Substitutions in a minibinder against an Aquibium antidote protein

The binder covers a largely helical surface on an addiction module antidote protein from Aquibium, where nonpolar side chains lie among several arginines. The target sequence, which may be one domain of the protein, is: MPARAEAAASAERKTGEPGHARLLARAFADGSTGEIAHALGIIARARGMTEVARRSGLAREALYRTLSREGDPKLSTLLRVTQALDIRLDVEIGEGGKTGSGLGRIR

The starting design is a 92-residue minibinder: SGYVYYLDPEGDEPLHIVLYDKDGDYVPFEDRKDLKDFLEVLPEEVKYIIMKDGDRAYVAYVEGDELKIEEISEEEVPEYAENALILYLKAQ

Co-folded model of the target and the binder:
């Protein structure tokens, strides 16, 4: 019996990497806490809130509340959510950095 | 704040809608931009959202950087289904 159905099911939630990176980059450029939280909420709902809650260790109800325009997630919450979403945060300093850095930019 | 339960596929008015996924988790959209952003973060092979309301269905997609929403018949649903995420207007 082929196992391809399981592989297809697990691949069903693979991210369109450029889409959520672009959405988060716009939210960070705006700089408001609410827009960043809201953008993470859109991505989390696209991934499936039950799965994000399981992977982050946060209650679903807390995720809905915190990842909204009215939310103000703690830094620890942001890190747990981005890890659950397989999002790596990175940073660029100045305009043409060719040196690697690890903060501030979504890849 | 609270849920606003209407769908305006041809209007320019803000879309206020709450949908549910297959696991029963709700998926709120406050406006058309939210729905467009949601479509853009789905896997590349998912081009469409089918929104089911009993025997009525709607398809949402992005064309030319513009969100489009069209009512479709049950006979048309298979044309989209392989490339669609299905969401429900009522919890399953």
């Amino acid at each position: 019996m082929p196992a391809r159905a399981e592989a297809a099911a697990s691949a069903e939630r693979k991210t369109g990497e450029p889409g959520h990176a672009r959405l988060l980059a716009r939210a960070f450029a705006d700089g408001s806490t609410g827009e960043i939280a809201h953008a993470l909420g859109i991505i989390a709902r696209a991934r499936g809130m039950t799965e994000v809650a399981r992977r982050s260790g946060l209650a679903r109800e807390a995720l809905y509340r915190t990842l909204s325009r009215e939310g103000d997630p703690k830094l620890s919450t942001l890190l747990r959510v981005t890890q659950a979403l397989d999002i790596r945060l990175d940073v660029e300093i100045g305009e043409g950095g060719k040196t690697g850095s690890g903060l501030g930019r979504i890849r | 704040s609270g849920y606003v339960y209407y769908l305006d596929p041809e209007g320019d008015e803000p879309l206020h809608i709450v949908l549910y996924d297959k696991d029963g988790d709700y998926v709120p959209f406050e406006d058309r931009k939210d729905l467009k952003d949601f479509l853009e973060v789905l896997p590349e092979e998912v081009k469409y959202i089918i929104m089911k309301d009993g025997d009525r269905a709607y398809v949402a997609y992005v064309e030319g950087d513009e969100l489009k929403i069209e009512e479709i018949s049950e006979e048309e649903v298979p044309e989209y289904a392989e490339n669609a995420l299905i969401l429900y207007l009522k919890a399953q």

Every structure and outcome here reflects a computational prediction of the interface, and none comes from an experiment. Each design is built from the running best, initially the starting design, and compared with it. Substitutions always refer to the binder.

The first design combines D25Q and Y26L in the binder's second strand. Asp25 packs against target Met49 and Thr50, hydrogen bonds to Thr50 and forms a salt bridge with target Arg60, while Tyr26 meets target Tyr64 through packing and a backbone hydrogen bond. The pair is predicted to impair binding severely and is dropped. Leu26 keeps the Tyr64 contacts, but the binder shifts, and Gln25, though still bonded to Thr50, loses the salt bridge. The missing charge is a plausible cause.

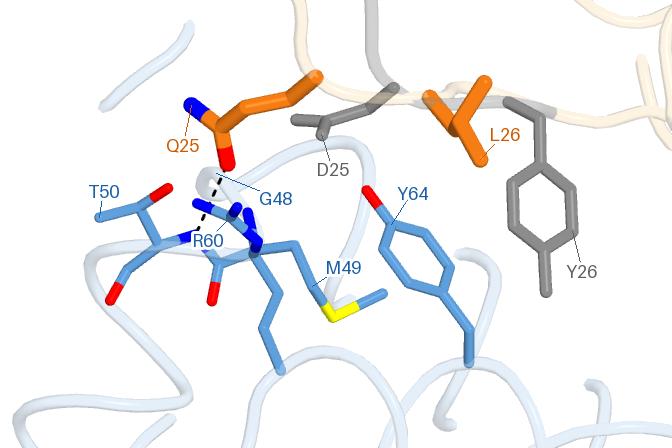
D25Q and Y26L near target Met49, Thr50, Arg60 and Tyr64, with old side chains in gray, new ones in orange and target residues in blue. Each close-up shows one of several predicted models, with close polar atoms joined by dashes; the discussion ignores those that don't recur across predictions.

The next design pairs Y26K, opposite target Tyr64, with D34E in the first helix, where Asp34 hydrogen bonds to target His38 and pairs with target Arg69. It is predicted to bind better and becomes the running best. Lys26 preserves the Tyr64 contacts. Glu34 retains the aspartate's interactions and adds packing on target His38 and Ile42 and a salt bridge to target Arg45. Its extra reach may explain the gain, although binder Glu30 also gives up both a salt bridge to Arg69 and an unfavorable approach to target Glu70.

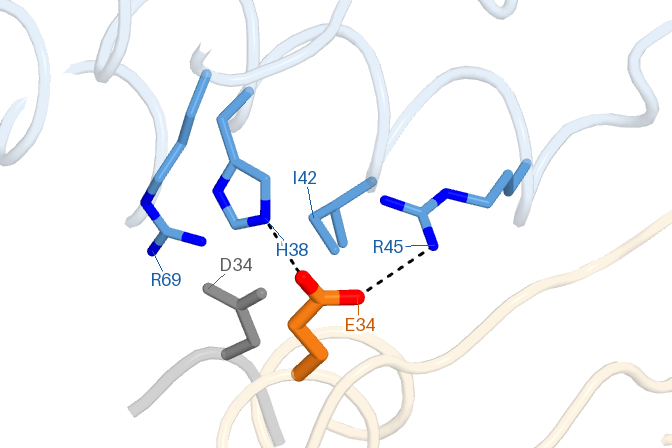
D34E with target His38, Ile42, Arg45 and Arg69.

D25T and F29E replace the aspartate that engages target Thr50 and Arg60 and a phenylalanine that only grazes target Arg45. Predicted binding is far worse, with no reliable placement of the binder. Threonine cannot supply the salt bridge, and exchanging an aromatic ring for a charge may also unsettle the strand.

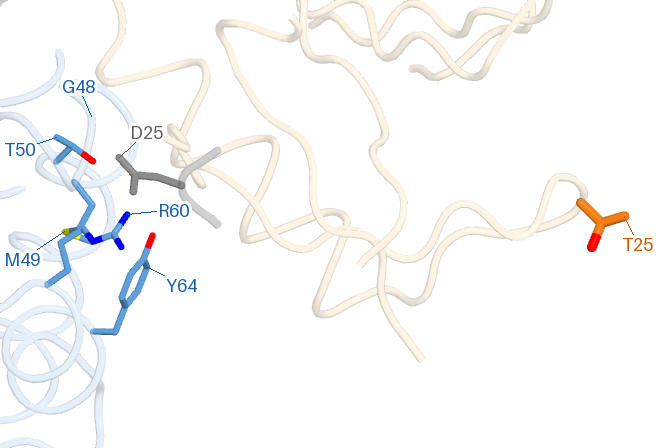
D25T, overlaid on the earlier pose, with target Met49, Thr50 and Arg60.

K26M and E34Q alter the residue against target Tyr64 and the glutamate that bridges target Arg45 and Arg69. Together they are predicted to impair binding greatly. Met26 keeps the Tyr64 contacts, whereas Gln34 retains only packing on target His38. The binder moves, and its Pro28 loses a backbone hydrogen bond to Arg45. Since glutamine is about the size of glutamate, the result suggests that charge matters here.

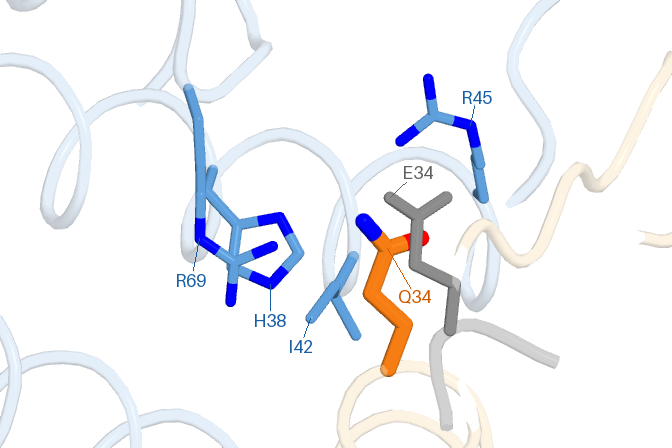
E34Q with target His38, Ile42, Arg45 and Arg69.

In another design, L19E changes a first-strand leucine with no steady target contact, and E34D shortens the glutamate lying against target His38 and Ile42. This variant is predicted to bind much worse, and its position on the target is uncertain. Aspartate at 34 allowed a defined interface in the starting design, so suspicion falls on Glu19, whose charge may disturb the binder's fold.

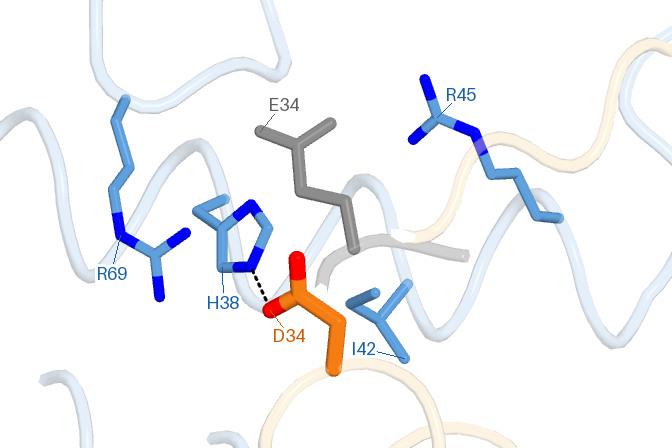
E34D with target His38, Ile42, Arg45 and Arg69.

K26P replaces the lysine against target Tyr64, and K47N replaces a loop lysine that makes no lasting contact. The combination is predicted to improve binding, and both substitutions are carried forward. Pro26 keeps the packing and the backbone hydrogen bond, necessarily through its carbonyl, while Asn47 packs on target Ala9. Binder Asp23 takes over packing on target Thr50 from Asp25. The gain comes despite loss of the Pro28 hydrogen bond to target Arg45 and the Glu34 salt bridge to target Arg69. Proline may steady the strand, and asparagine removes a positive charge near a basic surface, but their contributions cannot be separated.

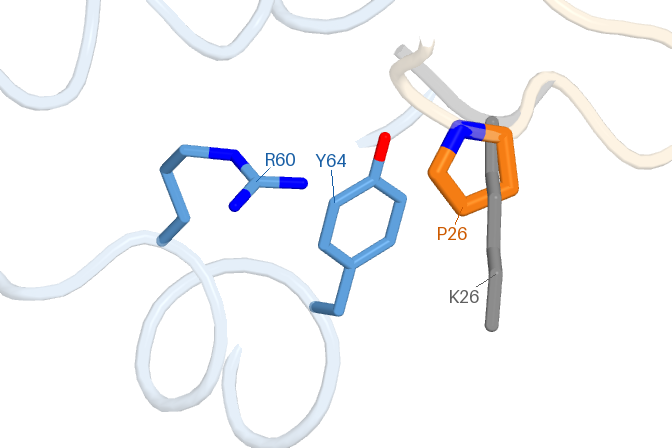
K26P with target Arg60 and Tyr64.

V46K and L85K put lysines at a loop valine whose backbone hydrogen bonds to target Arg13 and at a sixth-strand leucine with no steady target contact. Binding is predicted to be far worse. Neither lysine engages the target, and the Arg13 bond disappears. As the binder shifts, its Pro28 gains contacts, but Asp23 and Asp25 lose part of their hold on target Met49 and Thr50. Either lysine may disrupt nonpolar packing within the binder.

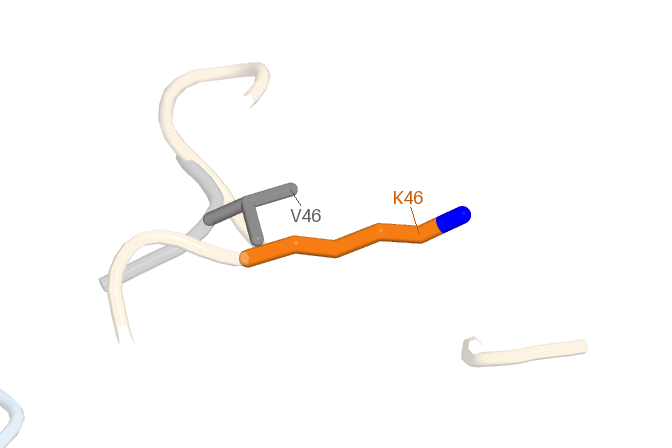
V46K, with no target residue close enough to be drawn.

L85K, away from the interface, is next combined with Y48V, which removes a third-strand tyrosine that hydrogen bonds to the backbone of target Ala5. These substitutions are predicted to impair binding heavily, leaving no dependable model of the complex. Valine lacks the tyrosine hydroxyl, but the recurrence of L85K in a poor design hints that Leu85 supports the fold.

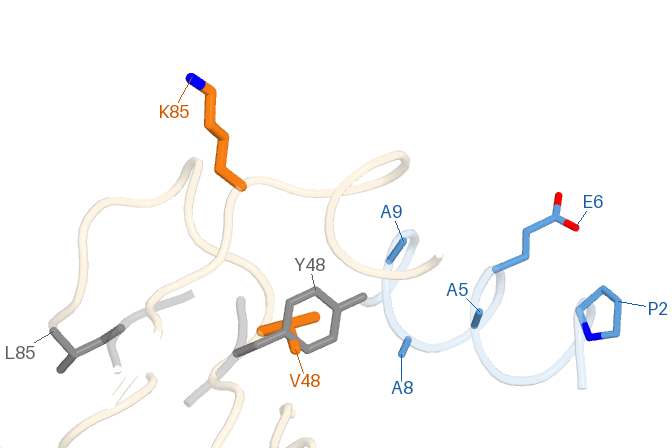
Y48V and L85K with target Pro2, Ala5, Glu6, Ala8 and Ala9.

E40M replaces a first-helix glutamate that only brushes target Arg13, Gly19, His20 and Arg22, and E66K reverses a fifth-strand charge with no steady target contact. Predicted binding is essentially unchanged, so the running best stands. Met40 packs on target Gly19, Arg22 and Leu23, while Lys66 stays out of contact. The added packing may be offset by the loss of negative charge.

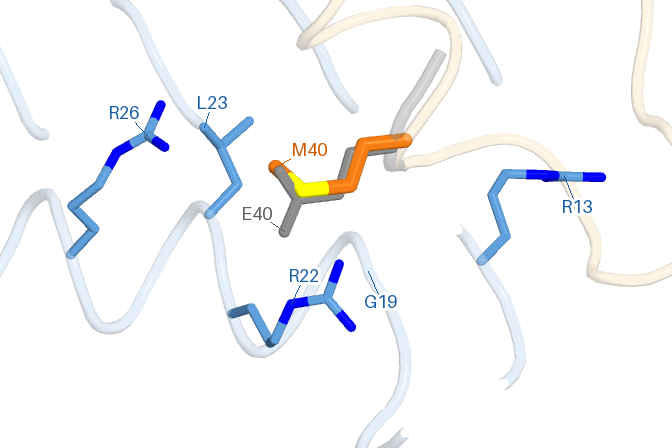
E40M with target Arg13, Gly19, Arg22, Leu23 and Arg26.

P26Y restores the original tyrosine opposite target Tyr64, and N47D makes the residue on target Ala9 acidic. The design is predicted to bind worse. Tyr26 makes the same contacts as proline, but Asp47 leaves Ala9 and only skims target Arg13, and packing on target Thr50 passes from binder Asp23 back to Asp25. Undoing these features of the running best may account for the decline.

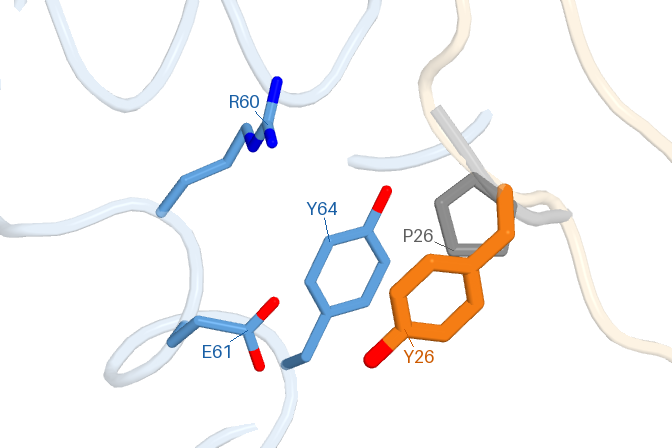
P26Y with target Arg60, Glu61 and Tyr64.

K33Q neutralizes a first-helix lysine close to the like-charged target Arg26, and V62L enlarges a fourth-strand valine at the fringe of target Glu12. The pair is predicted to leave binding about the same and is not kept. Neither new residue holds a target contact. In a shifted pose, binder Asp25 gains contacts with target Tyr64 and binder Val41 with target Ile42, while Pro26 loses its hydrogen bond and Glu34 its salt bridge to target Arg45. These changes may balance any relief from repulsion.

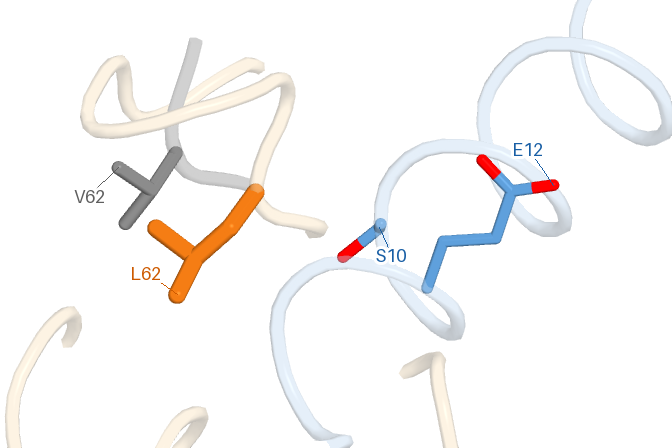
V62L with target Ser10 and Glu12.

E34K and D37N both fall in the first helix, where Glu34 pairs with target Arg45, and Asp37 packs on target Leu23 and pairs with target Arg26. A large impairment of binding is predicted, and the binder finds no convincing pose. Neither replacement can form those salt bridges, and Lys34 would probably be repelled by Arg45.

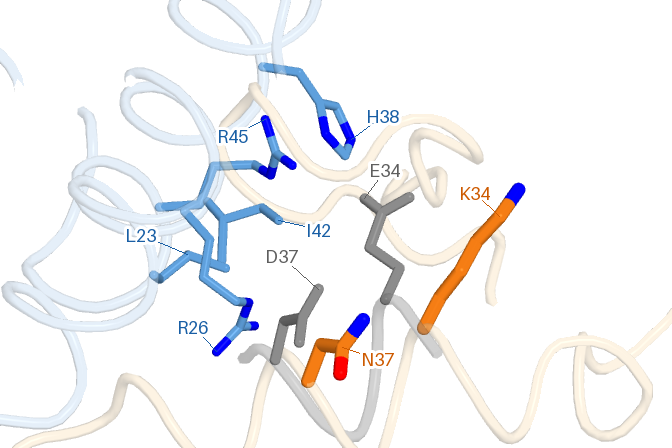
E34K and D37N, overlaid on the earlier pose, with target Leu23, Arg26, His38, Ile42 and Arg45.

P26Y is also tested with N47E, again changing the residues that rest on target Tyr64 and Ala9. This too is predicted to impair binding. Tyr26 keeps the Tyr64 contacts, Glu47 trades Ala9 for a marginal approach to target Arg13, and the binder shifts, with Asp25 replacing Asp23 in packing on target Thr50. The longer acid does not rescue the combination, although the tyrosine could be responsible in both cases.

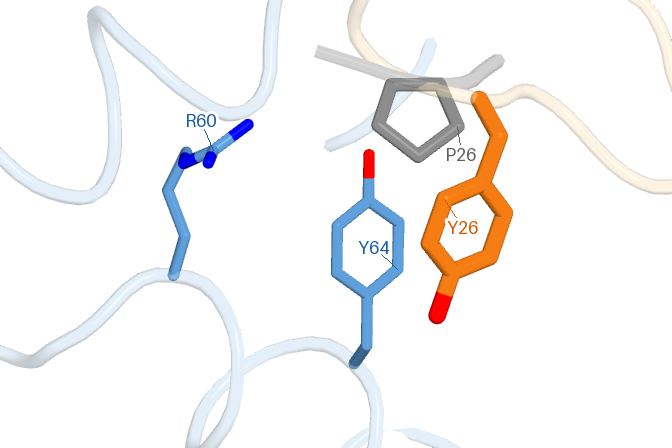
P26Y with target Arg60 and Tyr64.

Y48T and E79I remove the tyrosine bonded to target Ala5 and a second-helix glutamate that packs on target Pro2. The design is predicted to bind about as well as the running best, which is retained. Both contacts vanish, but the binder moves and its Leu39 and Leu42 gain backbone hydrogen bonds to target Lys14. The contacts with the target's N-terminus thus appear replaceable, which strengthens the suspicion that L85K, more than Y48V, harmed their shared design.

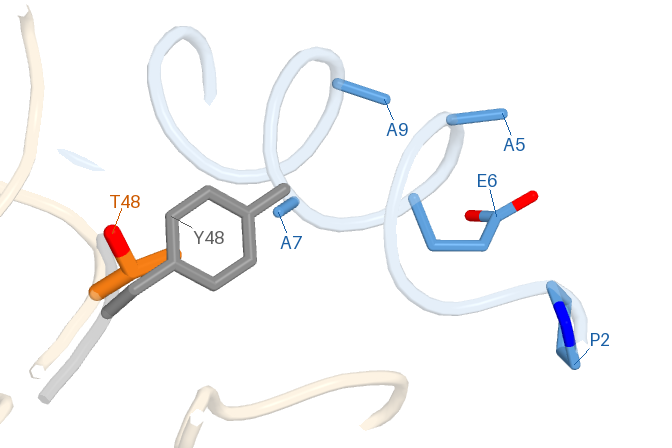
Y48T with target Pro2, Ala5, Glu6, Ala7 and Ala9.

D37Y replaces the aspartate on target Leu23 and Arg26, and L42E replaces a loop leucine that packs on target Ala46 and bonds through its backbone to target Arg13. The binder is predicted to bind far worse and cannot be placed with confidence. Tyrosine forfeits the salt bridge, and glutamate probably suits the nonpolar surface at Ala46 poorly.

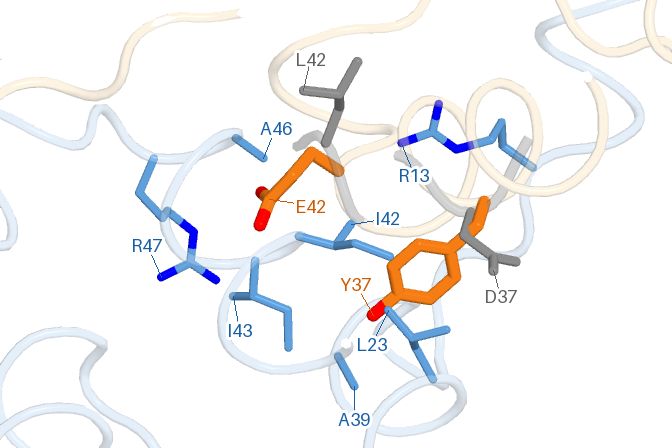
D37Y and L42E, overlaid on the earlier pose, with target Arg13, Leu23, Ile42, Ile43 and Ala46.

D37Y, at the contact with target Leu23 and Arg26, is then paired with P26M, opposite target Tyr64. The substitutions are predicted to impair binding. Met26 keeps the Tyr64 contacts, and Tyr37 packs on target Leu23 and Ile42 but has no salt bridge. Binder Asp23 and Val27 lose their packing on target Thr50 and Arg45, respectively. A defined pose survives with Tyr37, suggesting that L42E contributed to the preceding design's larger decline.

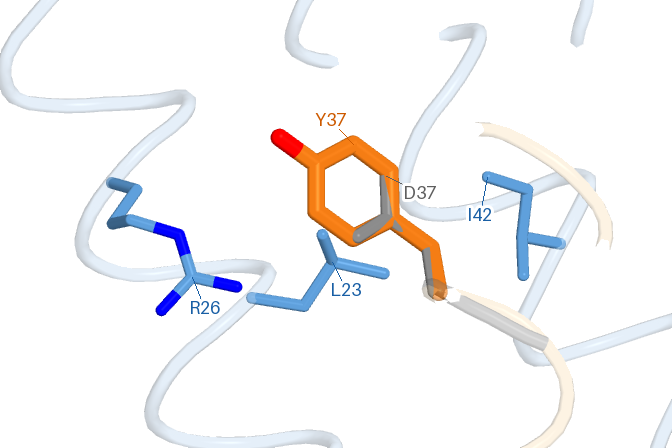
D37Y with target Leu23, Arg26 and Ile42.

The best design overall carries Y26P, D34E and K47N. It is predicted to bind better than the starting design, with a confidently modelled interface, and its sequence is: SGYVYYLDPEGDEPLHIVLYDKDGDPVPFEDRKELKDFLEVLPEEVNYIIMKDGDRAYVAYVEGDELKIEEISEEEVPEYAENALILYLKAQ

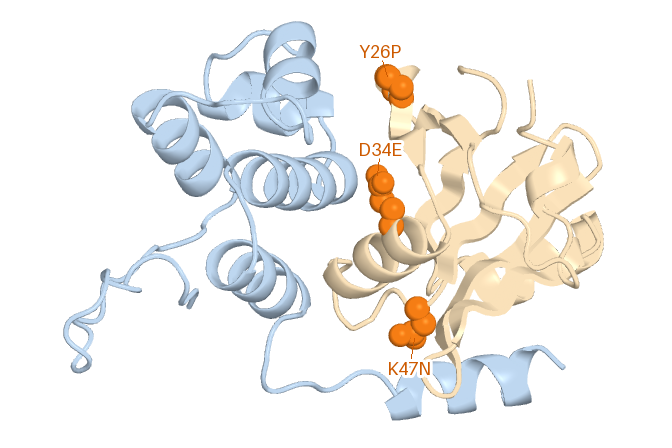
The final complex, with the target in pale blue, the binder in pale orange and side chains that differ from the start as orange spheres.

For this target, the predictions favor acidic side chains facing its arginines: binder Asp25 at Arg60, Glu34 at Arg45 and Asp37 at Arg26. They also favor keeping a nonpolar patch, with binder Phe38, Val41 and Leu42 covering target Leu23, Ile42, Ile43 and Ala46, and a loop whose backbone bonds to target Arg13. Every residue tried at binder position 26 can contact target Tyr64, but the preferred arrangement is proline there together with a neutral asparagine at 47, against target Ala9. Binder positions 33, 40, 48, 62, 66 and 79 appear more tolerant. Because substitutions were tested in pairs, individual roles remain inferences, but the predictions argue against neutralizing or reversing the interface acids, or placing charges at binder Leu19, Leu42, Val46 and Leu85.